Side-chain swaps in an antibody against a DUF6894 protein

The target is a DUF6894 domain-containing protein from Bradyrhizobium erythrophlei.

Target sequence: MQKFFFDMKDGVPLRDSVGLEFKTNADAIAHCKVLAQHFRDESLRDDQDLEISVVNALGREIHRQFVHRE

Starting antibody Fv, with its heavy (HC) and light (LC) chains each numbered sequentially: VH: EVQLVESGAEVKKPGASVKVSCKASGYTGLYYFLHWVRQAPGQRLEWMGWIFFLLGIAKYSQKFQDRVTITRDTSASTAYMELSSLRSEDTAIYYCARRRPRSDSSDETPLRSTLYYWGQGTLVTVSS VL: QSALTQPASVSGSPGQSITISCTGTSSDIGRYDSVSWFQQHPGKAPKLMLYDVSKRPSGVSSRFSGSKSGNTASLTISGLQAEDEADYYCSSHVKGMTKVFGGGTKLTVL

Backbone model:
Amino acid sequence: MQKFFFDMKDGVPLRDSVGLEFKTNADAIAHCKVLAQHFRDESLRDDQDLEISVVNALGREIHRQFVHRE
Amino acid sequence: EVQLVESGAEVKKPGASVKVSCKASGYTGLYYFLHWVRQAPGQRLEWMGWIFFLLGIAKYSQKFQDRVTITRDTSASTAYMELSSLRSEDTAIYYCARRRPRSDSSDETPLRSTLYYWGQGTLVTVSS
Amino acid sequence: QSALTQPASVSGSPGQSITISCTGTSSDIGRYDSVSWFQQHPGKAPKLMLYDVSKRPSGVSSRFSGSKSGNTASLTISGLQAEDEADYYCSSHVKGMTKVFGGGTKLTVL
Repeated sequence: MQKFFFDMKDGVPLRDSVGLEFKTNADAIAHCKVLAQHFRDESLRDDQDLEISVVNALGREIHRQFVHRE
Repeated sequence: EVQLVESGAEVKKPGASVKVSCKASGYTGLYYFLHWVRQAPGQRLEWMGWIFFLLGIAKYSQKFQDRVTITRDTSASTAYMELSSLRSEDTAIYYCARRRPRSDSSDETPLRSTLYYWGQGTLVTVSS
Repeated sequence: QSALTQPASVSGSPGQSITISCTGTSSDIGRYDSVSWFQQHPGKAPKLMLYDVSKRPSGVSSRFSGSKSGNTASLTISGLQAEDEADYYCSSHVKGMTKVFGGGTKLTVL
């Protein structure tokens, strides 16, 4: 199990200080897609700046995903 | 069915802080946004901010960002809104609210679904 | 924080139709279909009547309908009844995952 953080960016970063545990990077990236769906429910479709960054325990960004693109 | 139960009424002096709680039941997931909205007597609803319950990420209205903190305790299924440096104009009913869970929706595209479940409201009175 | 503009009050007689307006800008109402309407009776929490401009949650009467033209959204209540007497608020999503409310409209049923 490794810890991953899911930071939201909306011009100003909203940092996840709690994190979630997953076995692999692929599992964390799949979870980011689930989070994006929930964030789409609470935002305007044209809010193209919204994104989620997946950060590992070493502080390295392993994935970045726009909420409203794809 | 989702229920939101808020803490009891509070009386505070100017300059103090207040912390209102909102306990959720009838939904076991953590993937939701909980909003705080207030209403002063005879005045409009004002949106204060939200917290994403799973991660504790919060966003605040610009009006309140310097004085409000929204937090949660996942083990207690409870969110908190703390407002500091209270003034008499902060006298209001404070509501927590959230959208329907996606599993409760009959609309497959419920984008922009708004605040559906509301707490009963917590009256905070700031008197000098 | 911007506010949406609503008339302070409207009135109608039982059986009539009334319309409450909610005016904003292109950045909140005009560009997107994110307007919601809430009914609030004295001493009660708001109740969601419409979302996404015109969609009704289950359990809300079809007498409540919504529309939008340009930067103005409208709530129409047909077949007005005494229990419709309440305060009505519009709200909309704003960019950055924030929300804004209208000033509220007091509906009186005469």

All structures and binding effects described here are computed, and none is measured.

Trial 1 makes the swap HC Y31H in the starting design, the first reference for comparison. This CDR-H1 tyrosine lies against target helix residues H31, L35 and H38 and hydrogen bonds to target H31. The modelled interface deteriorates, and the swap is dropped. Histidine reaches only target H38, so its smaller ring probably covers too little of the helix.

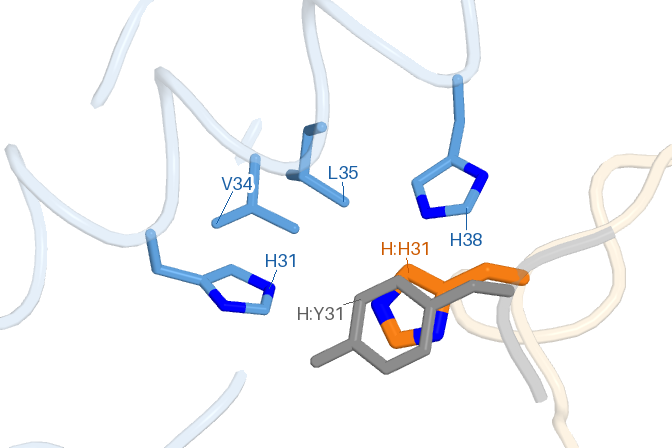
HC Y31H is shown near target H31, V34, L35 and H38, with the old side chain gray, the new one orange and target residues blue. Throughout, dashed lines are the polar contacts of just the one model drawn; the description keeps to bonds found in a majority of the models.

Trial 2 replaces the same helix-facing tyrosine through HC Y31R. It comes out far behind in the prediction, so tyrosine stays. Arginine touches target V34, L35 and H38, with a backbone hydrogen bond to the last, but loses target H31. Reach alone seems insufficient, and both swaps suggest that this patch prefers a broad, neutral aromatic side chain.

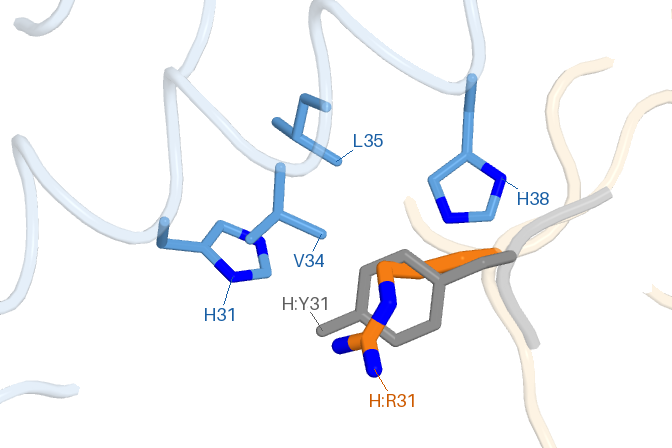
HC Y31R is shown with target H31, V34, L35 and H38.

Trial 3 combines HC L54E, HC L111P and LC H93T. In the reference, HC L54 in CDR-H2 rests on target L20, HC L111 in CDR-H3 grazes target D41, and LC H93 in CDR-L3 leans on target L44. The modelled interface improves, and all three swaps enter the reference.

HC E54 now hydrogen bonds to target H31, while HC Y31 gives up that bond and gains contact with target V34. HC P111 has no lasting contact, and LC T93 only brushes target E42 and L44. Nearby, HC W50 settles against target M8 and L14, although HC L55 and I57 lose some packing. Glutamate is a plausible partner for histidine, but no single swap can take the credit.

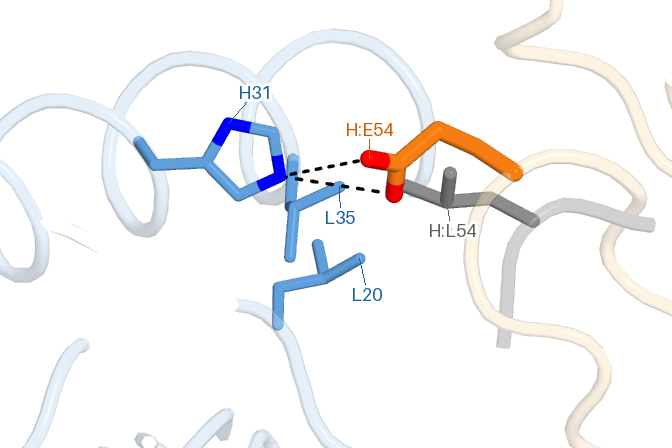
HC L54E is shown with target L20, H31 and L35.

Trial 4, HC I57A, shortens a CDR-H2 side chain that sits against target D16. The variant falls behind in the prediction and is set aside. Alanine makes no stable contact, which suggests that the bulk of isoleucine is needed to reach this target loop.

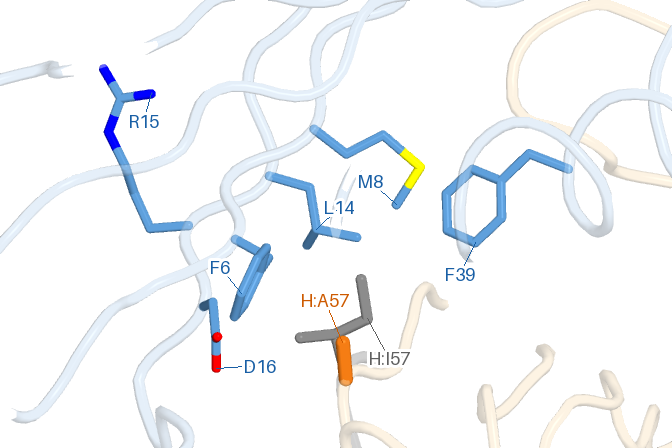
HC I57A is shown with target F6, M8, L14, R15, D16 and F39.

Trial 5 tests LC V94F in CDR-L3, where valine only skims target L44. The prediction is essentially unchanged, and valine stays. Phenylalanine also just skims that leucine, so the added ring seems to find little to bury. Next door, LC K95 gains contact with target D47 and loses its salt bridge to target D10.

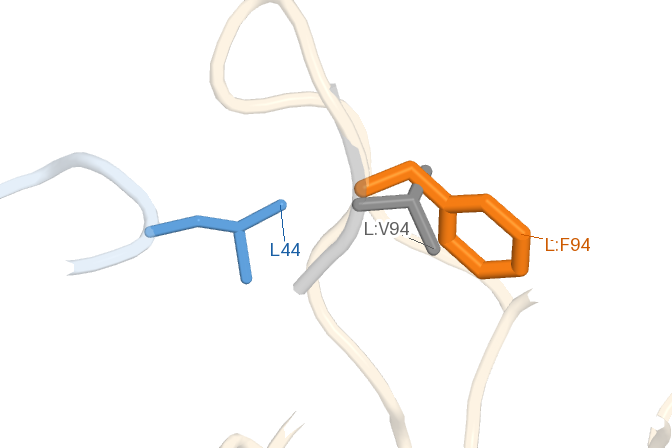
LC V94F is shown beside target L44.

Trial 6 makes HC L55R in CDR-H2, where leucine nestles among target F6, L20 and L35. The modelled interface deteriorates, leaving the reference as it is. Arginine keeps those neighbours and adds a salt bridge to target D16 and a hydrogen bond to the backbone of target G19. Other contacts appear too, though LC K95 loses its bridge to target D10. The cost of stripping water from a charge in a hydrophobic patch may outweigh the new bonds.

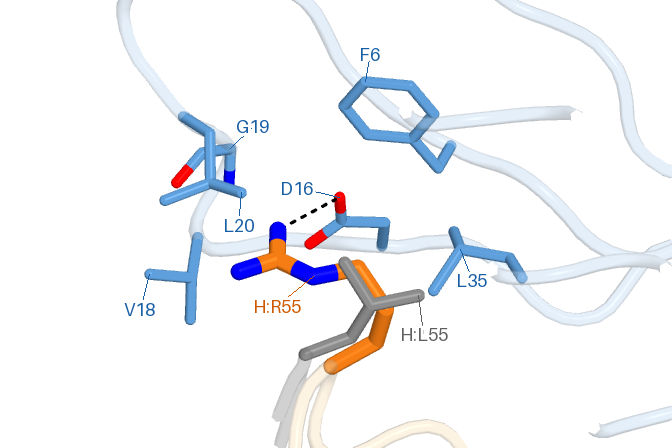
HC L55R is shown with target F6, D16, V18, G19, L20 and L35.

Trial 7, LC K95P, replaces a CDR-L3 lysine that forms salt bridges with target D10 and D49. The modelled interface deteriorates sharply, and lysine is retained. Proline touches target L44 instead, and LC M97 loses contact with target F39. Removing the positive charge from an acidic patch is the likely cause, although proline may also distort the loop.

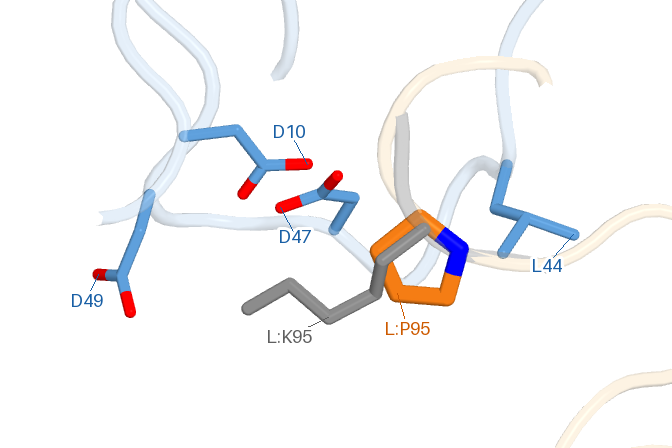
LC K95P is shown with target D10, L44, D47 and D49.

Trial 8 exchanges the same salt-bridging lysine through LC K95I. This variant lands far behind in the prediction and is discarded. Isoleucine lies against target L44 and D47 but cannot pair with a carboxylate. Since it lacks proline's backbone constraint, the missing charge is the simplest explanation for both results.

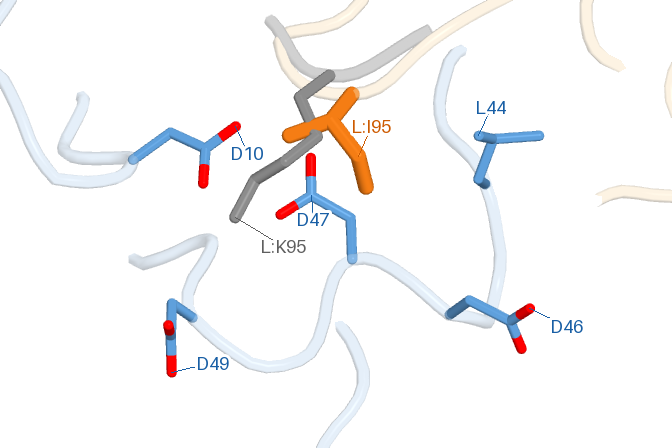
LC K95I is shown with target D10, L44, D46, D47 and D49.

Trial 9 introduces HC R112Q in CDR-H3, where arginine touches target R45, bringing like charges close together. The prediction stays about level, so the reference keeps arginine. Glutamine has no persistent target contact. Relief from repulsion may be offset by the loss of packing.

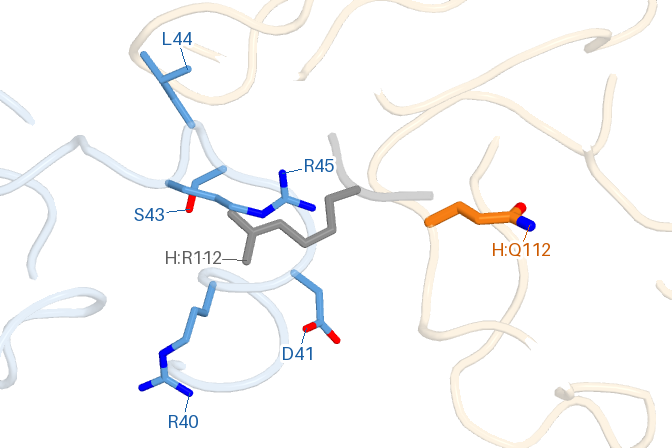
HC R112Q is shown with target R40, D41, S43, L44 and R45.

Trial 10 makes HC A58I in CDR-H2, at an alanine in marginal contact with target L14. It comes out ahead in the prediction and becomes the reference. Isoleucine itself still hardly meets that leucine, but its neighbours gain contacts: HC E54 with target L20, HC L55 with target D16, and the HC G56 backbone through a hydrogen bond to target D16. The benefit looks indirect, perhaps because the branched side chain seats the loop more closely against the target.

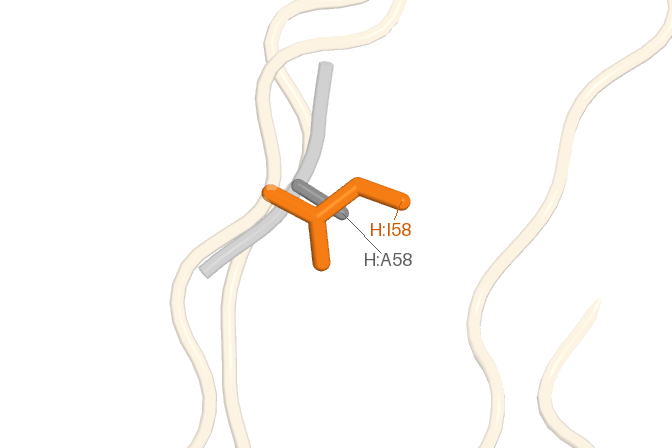
HC A58I is shown with no target residue close enough to draw.

Trial 11 combines HC F33L, HC L55I and LC K95R. HC F33 in CDR-H1 presses on target F39 and E42, and HC L55 contacts target F6, D16, L20 and L35. LC K95 lies against target D10 and D47, with a salt bridge to the former. The modelled interface deteriorates greatly, and none of the swaps is kept.

HC L33 loses target F39, though it still touches target E42 and bonds to it through the backbone. HC I55 retains only target F6 and L20, while LC R95 bridges to target D47 and D49 in place of D10. HC H35 also loses its hydrogen bond to target E42. Thinner hydrophobic packing could explain the decline, but the three effects cannot be separated.

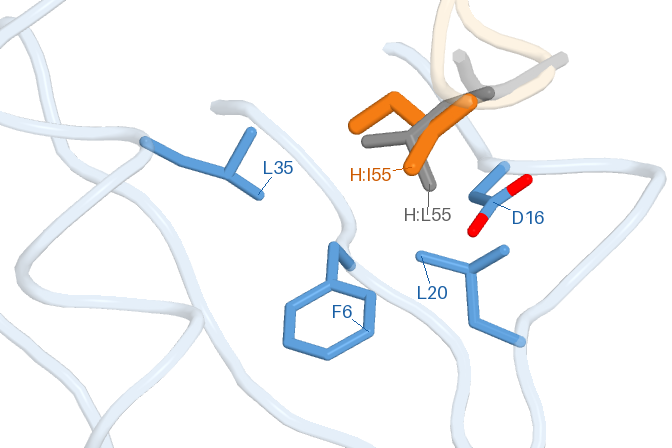
HC L55I is shown with target F6, D16, L20 and L35.

Trial 12, HC D104S, changes a CDR-H3 aspartate that has no regular contact with the target. The modelled interface holds steady, and the reference stands. Serine is similarly uninvolved, so this position probably lies too far away for its charge to matter much.

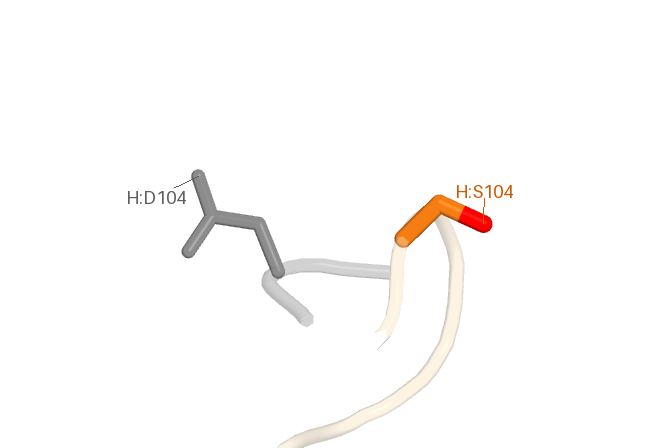
HC D104S is shown with the old binder laid onto the new pose and no target residue close enough to draw.

Trial 13 tests LC K99G in CDR-L3, where lysine lightly brushes target E42. It comes out behind in the prediction and is dropped. Glycine has no lasting contact, and despite some added packing elsewhere, HC H35 loses its hydrogen bond to target E42 and HC R99 its salt bridge to target D41. The lysine may support this acidic site through its nearby charge, or glycine may leave the loop too flexible.

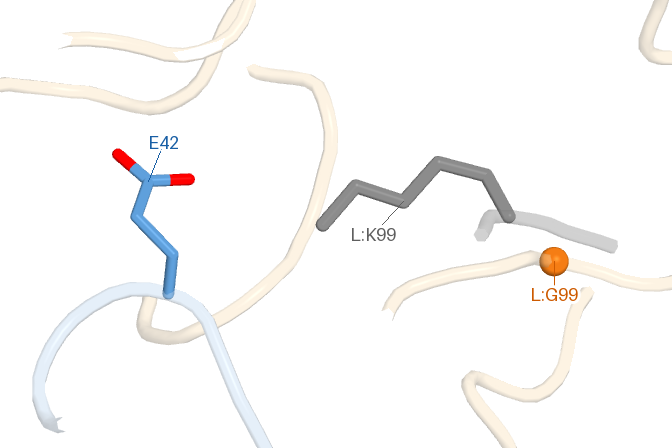
LC K99G is shown beside target E42.

Trial 14 makes LC R31K in CDR-L1, at an arginine that only just reaches target D46. There is no appreciable change in the prediction, and arginine remains. Lysine preserves both the charge and the faint contact, which probably explains the tie.

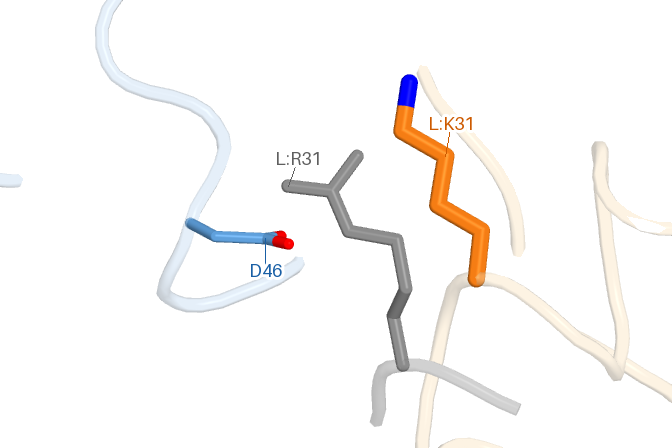
LC R31K is shown beside target D46.

Trial 15, LC Y32N, replaces a CDR-L1 tyrosine that rests against target L44 and D46. The modelled interface improves, and the swap joins the reference. Asparagine merely grazes target L44, but HC R112 gains a salt bridge to target D41, HC R99 meets target E42, and LC M97 regains target F39. Removing the bulky ring may let the other loops settle against the target helix.

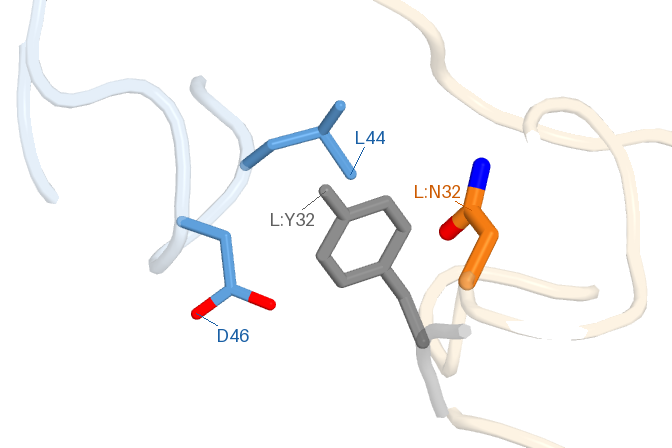
LC Y32N is shown with target L44 and D46.

Trial 16 makes LC V94M at the valine that skims target L44. The variant draws level in the prediction and is not adopted. Methionine makes the same slight contact. Elsewhere, HC R112 trades its bridge to target D41 for a hydrogen bond to the backbone of target S43, and LC K95 lets go of target D10. These shifts do not clearly explain the tie, but as with phenylalanine, extra hydrophobic bulk here seems to add little.

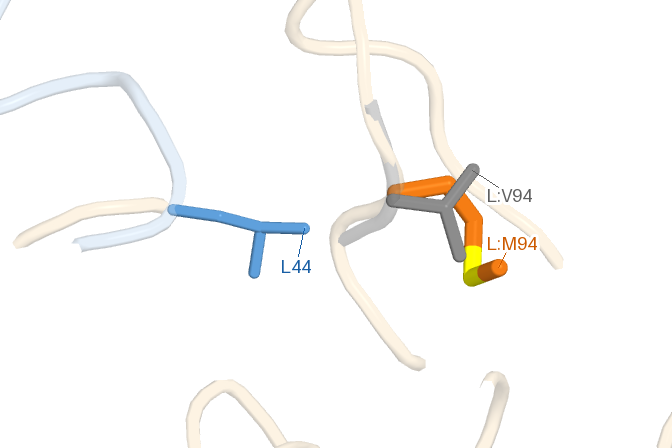
LC V94M is shown beside target L44.

The best design is the reference from trial 15, carrying HC L54E, A58I and L111P with LC Y32N and H93T. It comes out far ahead of the start in the prediction, and its interface is modelled with confidence.

Final sequence: VH: EVQLVESGAEVKKPGASVKVSCKASGYTGLYYFLHWVRQAPGQRLEWMGWIFFELGIIKYSQKFQDRVTITRDTSASTAYMELSSLRSEDTAIYYCARRRPRSDSSDETPPRSTLYYWGQGTLVTVSS VL: QSALTQPASVSGSPGQSITISCTGTSSDIGRNDSVSWFQQHPGKAPKLMLYDVSKRPSGVSSRFSGSKSGNTASLTISGLQAEDEADYYCSSTVKGMTKVFGGGTKLTVL

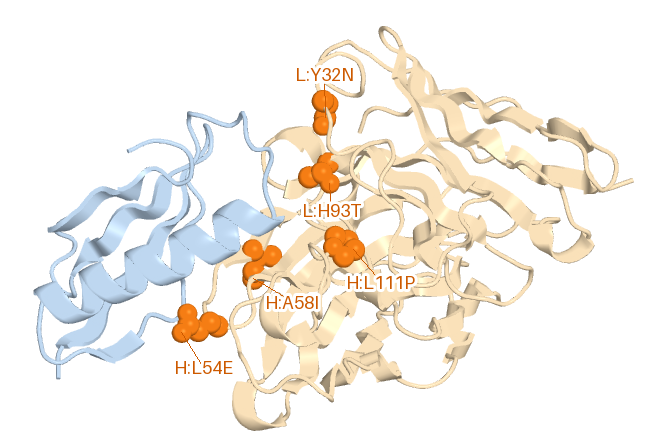
The whole final complex is shown with the target pale blue, the binder pale orange and the side chains that differ from the start as orange spheres.

Against this target, the predictions favor aromatic and hydrophobic side chains at the core of the interface. HC Y31, F33 and F52 cover the target helix around L35 and F39, while HC W50, L55 and I57 and LC M97 cover target F6, M8, L14 and L20. Single swaps support tyrosine at HC 31, leucine at HC 55 and isoleucine at HC 57. The case for the others rests mainly on their modelled contacts.

Around that core, the predictions favor matched polar partners: LC K95 for target D10 and D49, HC R99, R102 and R112 near target D41, HC H35 for target E42, and HC E54 for target H31. They also favor isoleucine at HC 58, asparagine at LC 32 and lysine at LC 99, which seem to help other residues make their contacts. The changes to avoid are shrinking the side chains at HC 31 and 57, putting a positive charge at HC 31 or 55, and removing the one at LC 95 or 99.